Q: A methionine sits among phenylalanines and charged residues on the helices of the target, a hemerythrin-like domain-containing protein from Rhodospirillales. The binder is a 66-residue minibinder.

Target: MFTISSKIGQLLHQDHVQAIALLQKLEQFLIAQTSKRPPDVANDAVKALLKDVAYIIDDEITRHFGFEEGHLFPALAEAGETGMTTFLAHEHGMIRPVAQELGALARTAMQEGFTPDSWKQFHSLGLEMVEREIFHIQKEEMGLLSAISALLDPMTDAELAMKFSES

Starting binder: DLEEELFELEKELEELFEEAKDADPDERKEFEKKLAELFKKLDEVFEKIREEHRKKIRELRRELDR

Modelled complex:
Amino acid sequence: MFTISSKIGQLLHQDHVQAIALLQKLEQFLIAQTSKRPPDVANDAVKALLKDVAYIIDDEITRHFGFEEGHLFPALAEAGETGMTTFLAHEHGMIRPVAQELGALARTAMQEGFTPDSWKQFHSLGLEMVEREIFHIQKEEMGLLSAISALLDPMTDAELAMKFSES
Amino acid sequence: DLEEELFELEKELEELFEEAKDADPDERKEFEKKLAELFKKLDEVFEKIREEHRKKIRELRRELDR
């Protein structure tokens, strides 16, 4: 097991840890629920989960993926790595619409509750989001963070960490 | 099993990146090729894990619907 020596790698890892924890909570909640009966949005645990989904998953996906695509992947391409980052960007394209729709459903449910149809959609998209994002994060943890540590010099690392902190 | 495959791939990645730390520019092309090959294997292992995860979810749903 290797240590994350780069500043940008450590920051990305912190996002990944938080995202995985939320995704695991979402999965446990969805497995415990039938897709046919909406949960009561007045329940405090349900409210907290919906707030997390409406805020954290959508915002983290937009900010995290945007940084990687706009700054990190181009820096790795200059260092000679394009195959892995192209694959990861393609996965972003598959994940982003699921995250956006899930967030929108959560925001609506916080205000109006779930209908049977919106709950069925949220339940299905929630499980899809968990599956896609958890395995995407694991590929970044094993491949992307290692490439950052091996290929990016300290000045590039510091610049990326500064840009990530501003995003 | 799949967990062992993942563990071995992690070790291969660690070894590859240790070699890359001192690589000159000519050696970087070979590193990129090896990394692409390992990442493809990694993706294949995760695809198999994903399918097992789907089966587990279906089993848990059946038990809850009992």

How does the binder sit, and how do we know?

A: Every structure and outcome here is a model's prediction, untested by experiment. The binder's first helix lies against target M142 and A147, while its second runs past target F87, K139 and F135 toward I31. Edits are always to the binder, and the starting design is the initial running best.

Q: Do A to V at position 20 and L to I at position 64 make a better binder?

A: Yes, the prediction is better, and this design becomes the running best. In the first helix, A20 only grazes target A150, whereas V20 rests against target L151. Near the second helix's end, I64 keeps leucine's contact with target I31 and adds A32 and T34. Either gain in packing could be responsible.

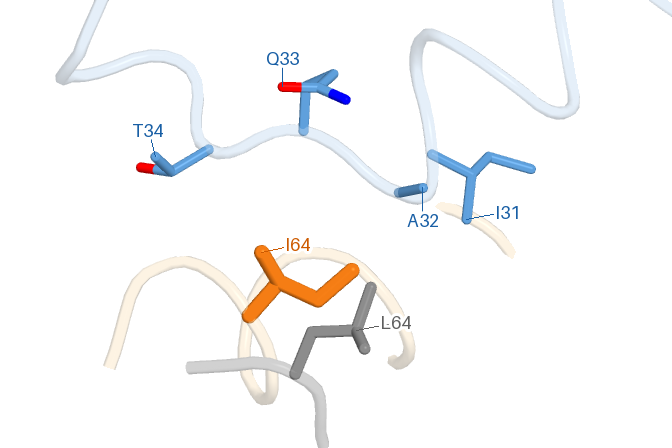
L to I at position 64 beside target I31, A32 and T34, with the old side chain gray, the new one orange and target residues blue. These views use one predicted model apiece and draw its polar contacts as dashes; a bond that most other predictions lack is treated as absent in the text.

Q: Do E to K at position 32 and R to F at position 50 raise binding?

A: They don't; predicted binding falls sharply, and the binder has no reliable placement. E32 sits near target E81, so lysine might seem to relieve repulsion. R50 lies against target F135 and forms a salt bridge with E131, which phenylalanine cannot do. The two effects can't be separated.

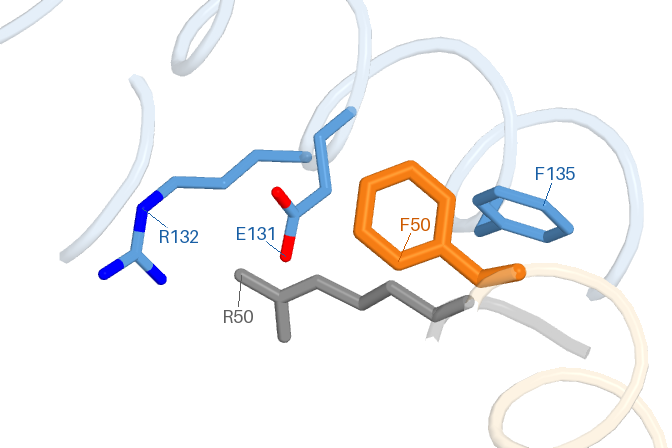
R to F at position 50, with target E131, R132 and F135.

Q: Do F to L at position 39 and E to I at position 63 hurt or help?

A: They help predicted binding, and both carry forward. F39 touches target M84, F87, L88 and K139; the smaller L39 keeps only M84 and F87, while binder F17 now reaches M84 too. Leucine may let the helices settle better on this greasy patch. Position 63 makes no lasting contact either way, though its edit could still contribute.

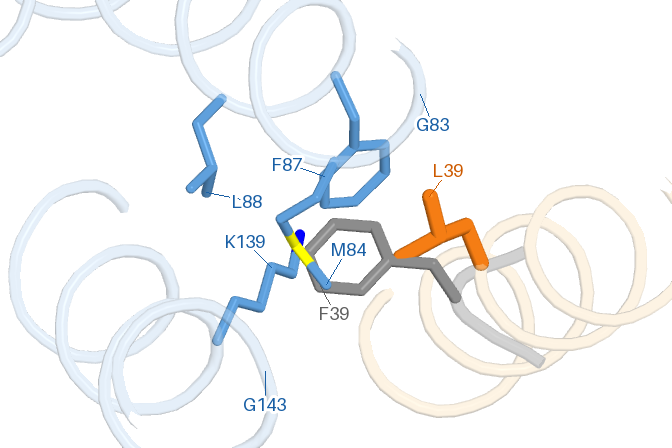
F to L at position 39, with target M84, F87, L88 and K139.

Q: With F to I at position 17, does the design retain, exceed or fall short of the running best's binding?

A: It falls far short in the prediction. F17 spans target E81, M84, S146 and A147, and with isoleucine no dependable arrangement emerges. The broad ring probably covers a surface that a shorter, branched side chain cannot.

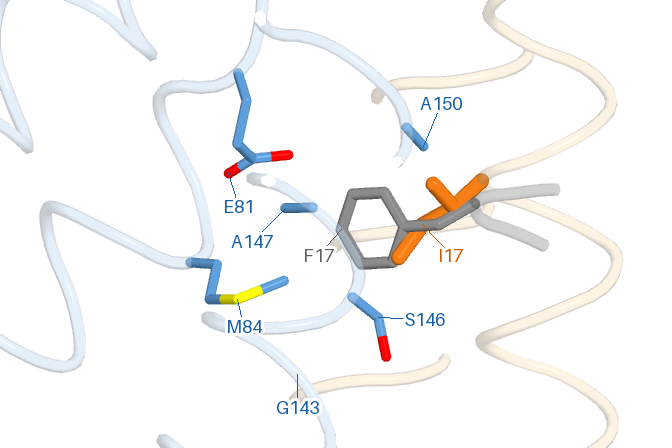
F to I at position 17, with target E81, M84, S146 and A147.

Q: Would F to H at position 31, F to S at position 46 and D to N at position 65 leave binding unaffected?

A: No, it is expected to drop steeply. F46 lies across target F135, Q138, K139 and M142, but little S46 merely brushes Q138 and K139. H31 loses a faint contact with target E81, and N65 loses aspartate's hydrogen bond to target T34. The gap at 46 is a plausible cause, though not an isolated one.

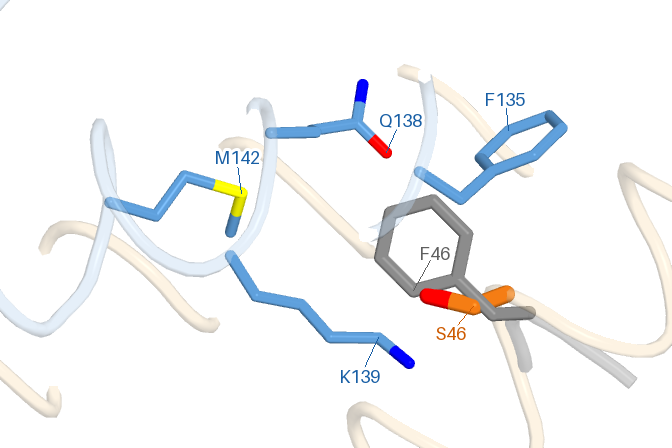
F to S at position 46, with target F135, Q138, K139 and M142.

Q: Is the design with R to Y at position 28 and D to N at position 43 better than the running best?

A: No, it's a poorer binder in the model. Y28 loses arginine's hydrogen bond to the backbone of target A79. Neutral N43 avoids the like charge of target E91, but trades a salt bridge with target K139 for a hydrogen bond. Either loss could matter.

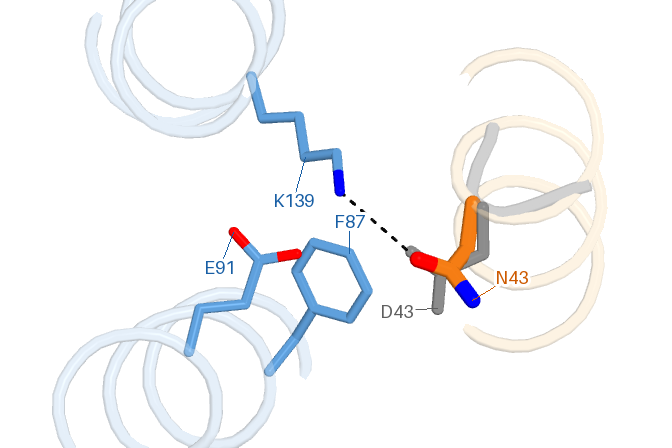
D to N at position 43, with target F87, E91 and K139.

Q: Do D to E at position 43, F to Q at position 46 and D to N at position 65 raise binding?

A: They don't; computed binding is about flat, so the running best stands. E43 still touches target K139 but loses the salt bridge, and N65 leaves target T34. Q46 gives up target M142 but hydrogen-bonds to Q138, K139 and the backbone of F135. Unlike serine, glutamine seems long enough to replace the ring's packing with polar bonds.

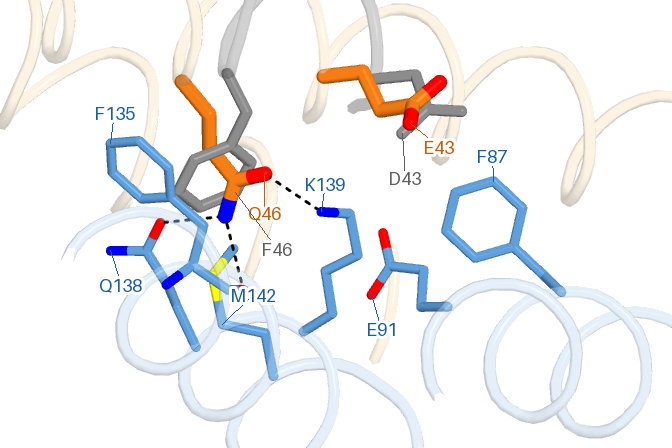
F to Q at position 46 and D to E at position 43, with target F87, F135, Q138 and K139.

Q: Do L to A at position 6 and L to Q at position 13 hurt or help?

A: They hurt predicted binding badly, leaving the binder's position uncertain. Both first-helix leucines press on target M142. Shrinking one and making the other polar probably strips the methionine of its nonpolar cover, and may also loosen the binder's own fold.

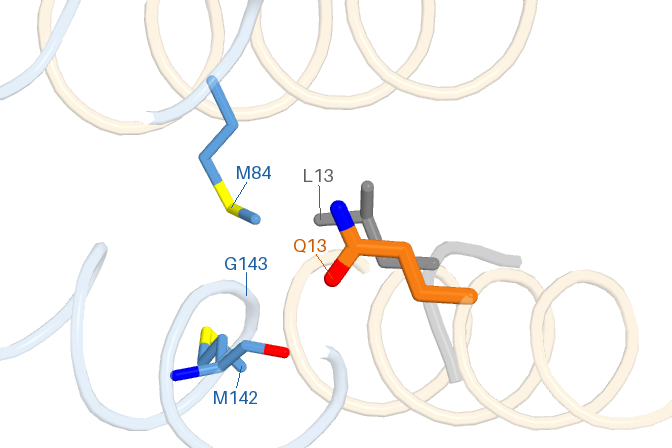
L to Q at position 13, with target M84, M142 and G143.

Q: Does the running best's binding survive F to K at position 17, R to S at position 50 and I to A at position 64?

A: No, the modelled design falls far short, with no trustworthy pose. Lysine replaces the ring lying on target M84 and A147, serine shortens the side chain against target E131 and F135, and alanine trims the one against target A32 and T34. The result fits a need for F17, but all these edits could contribute.

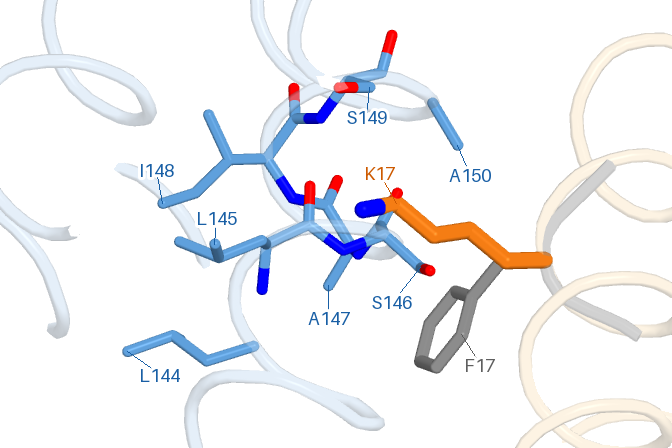
F to K at position 17, laid onto the earlier design's pose, with target S146, A147 and A150.

Q: Would E to Y at position 10, R to T at position 54 and I to Y at position 64 leave binding unaffected?

A: No, predicted binding drops. Y10 keeps target M142 and adds target F2, but short, neutral T54 loses arginine's salt bridge to target E131. Y64 leaves target A32 and T34 and only skims I31. These losses may outweigh the added packing.

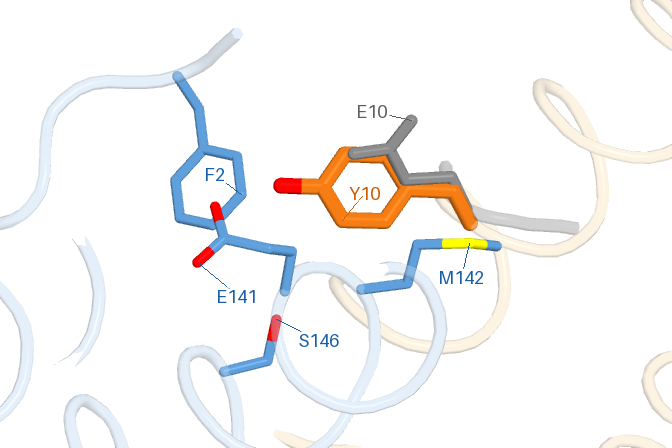
E to Y at position 10, with target F2, E141 and M142.

Q: Does R to G at position 62 make a better binder?

A: Yes, it is predicted to be better and becomes the running best. Neither residue, late in the second helix, holds a contact with the target, so the contacts don't explain the gain.

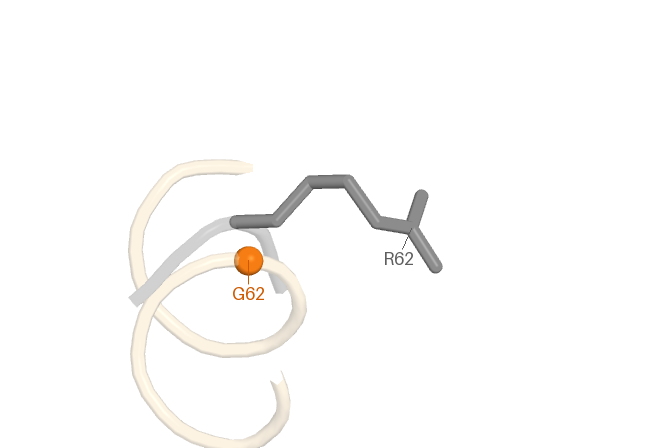
R to G at position 62, with no target residue near enough to draw.

Q: Do E to V at position 10 and E to N at position 32 raise binding?

A: They don't; they lower it greatly in the prediction, and no convincing complex forms. E10 rests on target M142, which should also suit valine, and E32 has no stable contact in the running best. The contacts offer no clear reason.

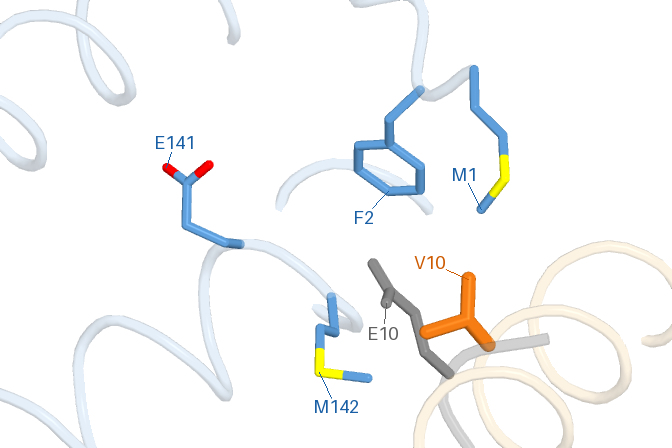
E to V at position 10, with target F2, E141 and M142.

Q: Do those edits, E to V at position 10 and E to N at position 32, hurt or help alongside L to I at position 35?

A: Together they help predicted binding, and all three carry forward. The binder shifts, with V10 still on target M142. Position 35 moves from target G83 and M84 to E81 and M84. N32's amide hydrogen-bonds to target T82 and to the backbone of G80, T82 and G83, where a loop meets a helix. Only I35 distinguishes this design from the previous one, so it may allow the fit that asparagine needs.

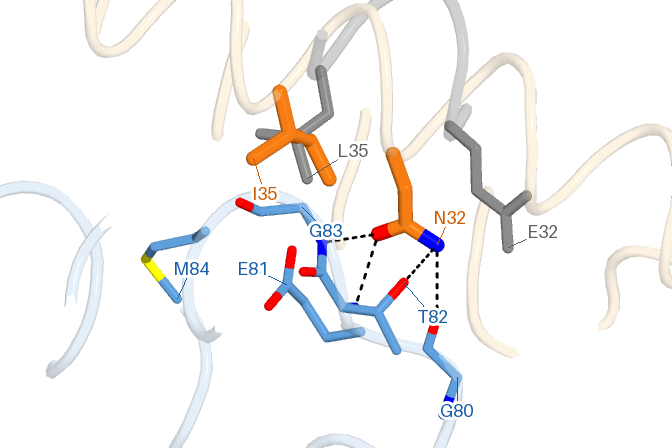
E to N at position 32 and L to I at position 35, with target G80 through M84.

Q: With E to K at position 47 and L to W at position 60, is binding retained, exceeded or reduced?

A: It is roughly retained in the model, and neither edit is kept. K47 removes a like-charge pairing with target E131 and touches target F135, to no evident benefit. Position 60 stays clear of the target with either side chain.

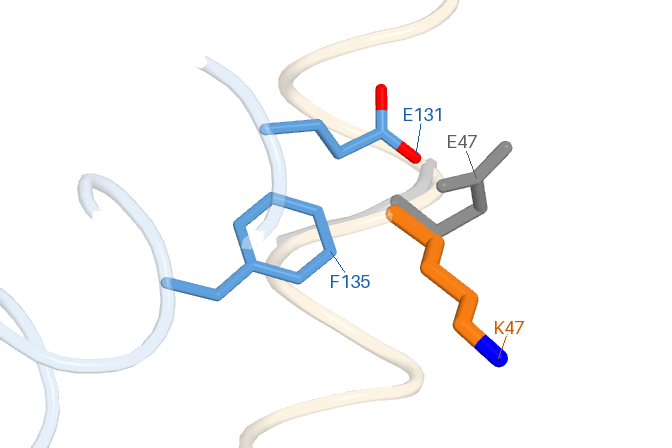
E to K at position 47, with target E131 and F135.

Q: Would K to R at position 40 leave binding unaffected?

A: Yes, predicted binding is essentially unchanged, so lysine stays. Both long, positive side chains lean on target F87, apparently interchangeably.

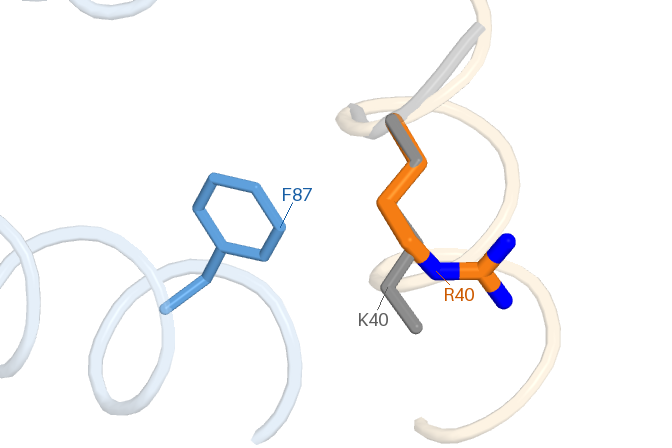
K to R at position 40, with target F87.

Q: Do V to D at position 20 and I to K at position 35 make a better binder?

A: No, the prediction is far poorer and the pose unresolved. V20 sits against target G80 and L151, and I35 against target E81 and M84. Burying charges beside that leucine and methionine is probably costly, even with E81 near the lysine.

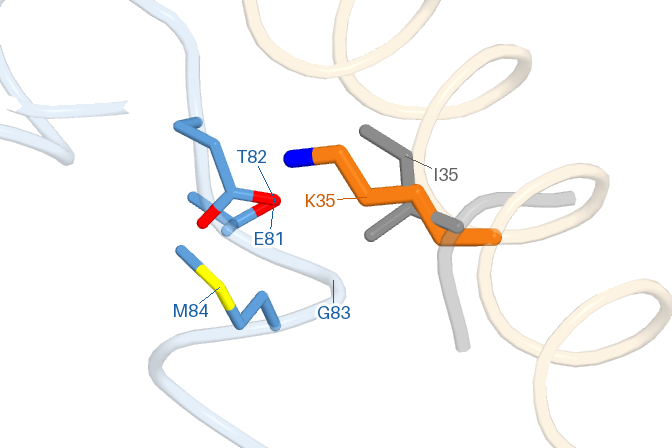
I to K at position 35, laid onto the earlier design's pose, with target E81, G83 and M84.

Q: Do F to I at position 17, D to N at position 43 and L to W at position 60 raise binding?

A: They don't; computed binding is much lower. F17 covers target E81, M84, G143, S146 and A147, but I17 reaches only A147. N43 touches target F87 but loses the K139 salt bridge, and W60 makes no lasting contact. Losing the ring is the likeliest cause, given the result of that edit alone.

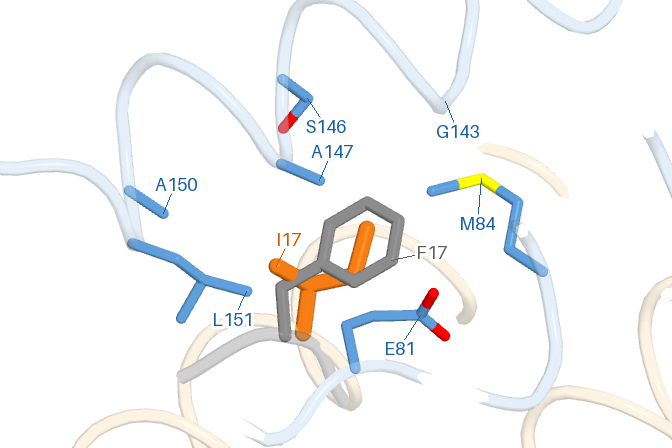
F to I at position 17, with target E81, M84, G143, S146 and A147.

Q: Do F to I at position 17, D to N at position 43 and R to L at position 50 hurt or help?

A: They hurt predicted binding. I17 holds only target G143 and A147. N43 swaps its salt bridge for hydrogen bonds to target E91 and K139. L50 lies against target E131 and F135 but loses arginine's salt bridge to target E27. The new contacts apparently don't make up for the losses.

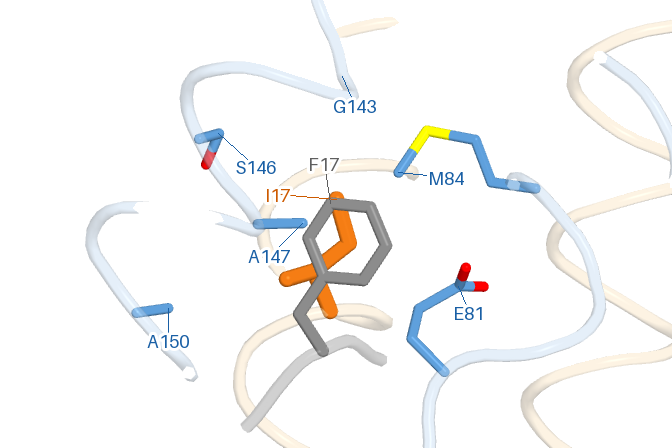
F to I at position 17, with target M84, G143 and A147.

Q: Which design is best overall?

A: The one carrying V10, V20, N32, I35, L39, G62, I63 and I64. It is predicted to bind far better than the start, with a confidently modelled interface.

Its sequence: DLEEELFELVKELEELFEEVKDADPDERKEFNKKIAELLKKLDEVFEKIREEHRKKIRELRGIIDR

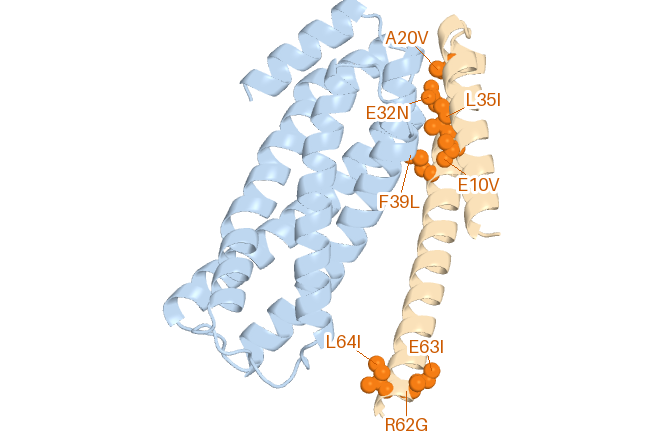
The whole final complex, with the target pale blue, the binder pale orange and side chains changed from the start as orange spheres.

Q: What does this target want from a binder?

A: The predictions favor a nonpolar center, with F17 across target M84 and A147, V20 against L151, and I35 and L39 around M84. They favor leucines at binder positions 6 and 13, and a long side chain at 46 beside target F135 and K139, where glutamine may stand in for phenylalanine.

At the edges, they favor N32 bonding to the target backbone from G80 to G83, though its pairing with V10 fares well only alongside I35. They also favor keeping salt bridges from binder D43, R50 and R54 to target K139, E27 and E131, respectively. Binder positions 40, 47 and 60 appear tolerant.

The edits to avoid are those that replace F17, shrink position 46 to serine, put charges at 20 and 35, or remove those salt bridges. Apart from F17, these warnings rest on combined edits, so they are less certain for any single position.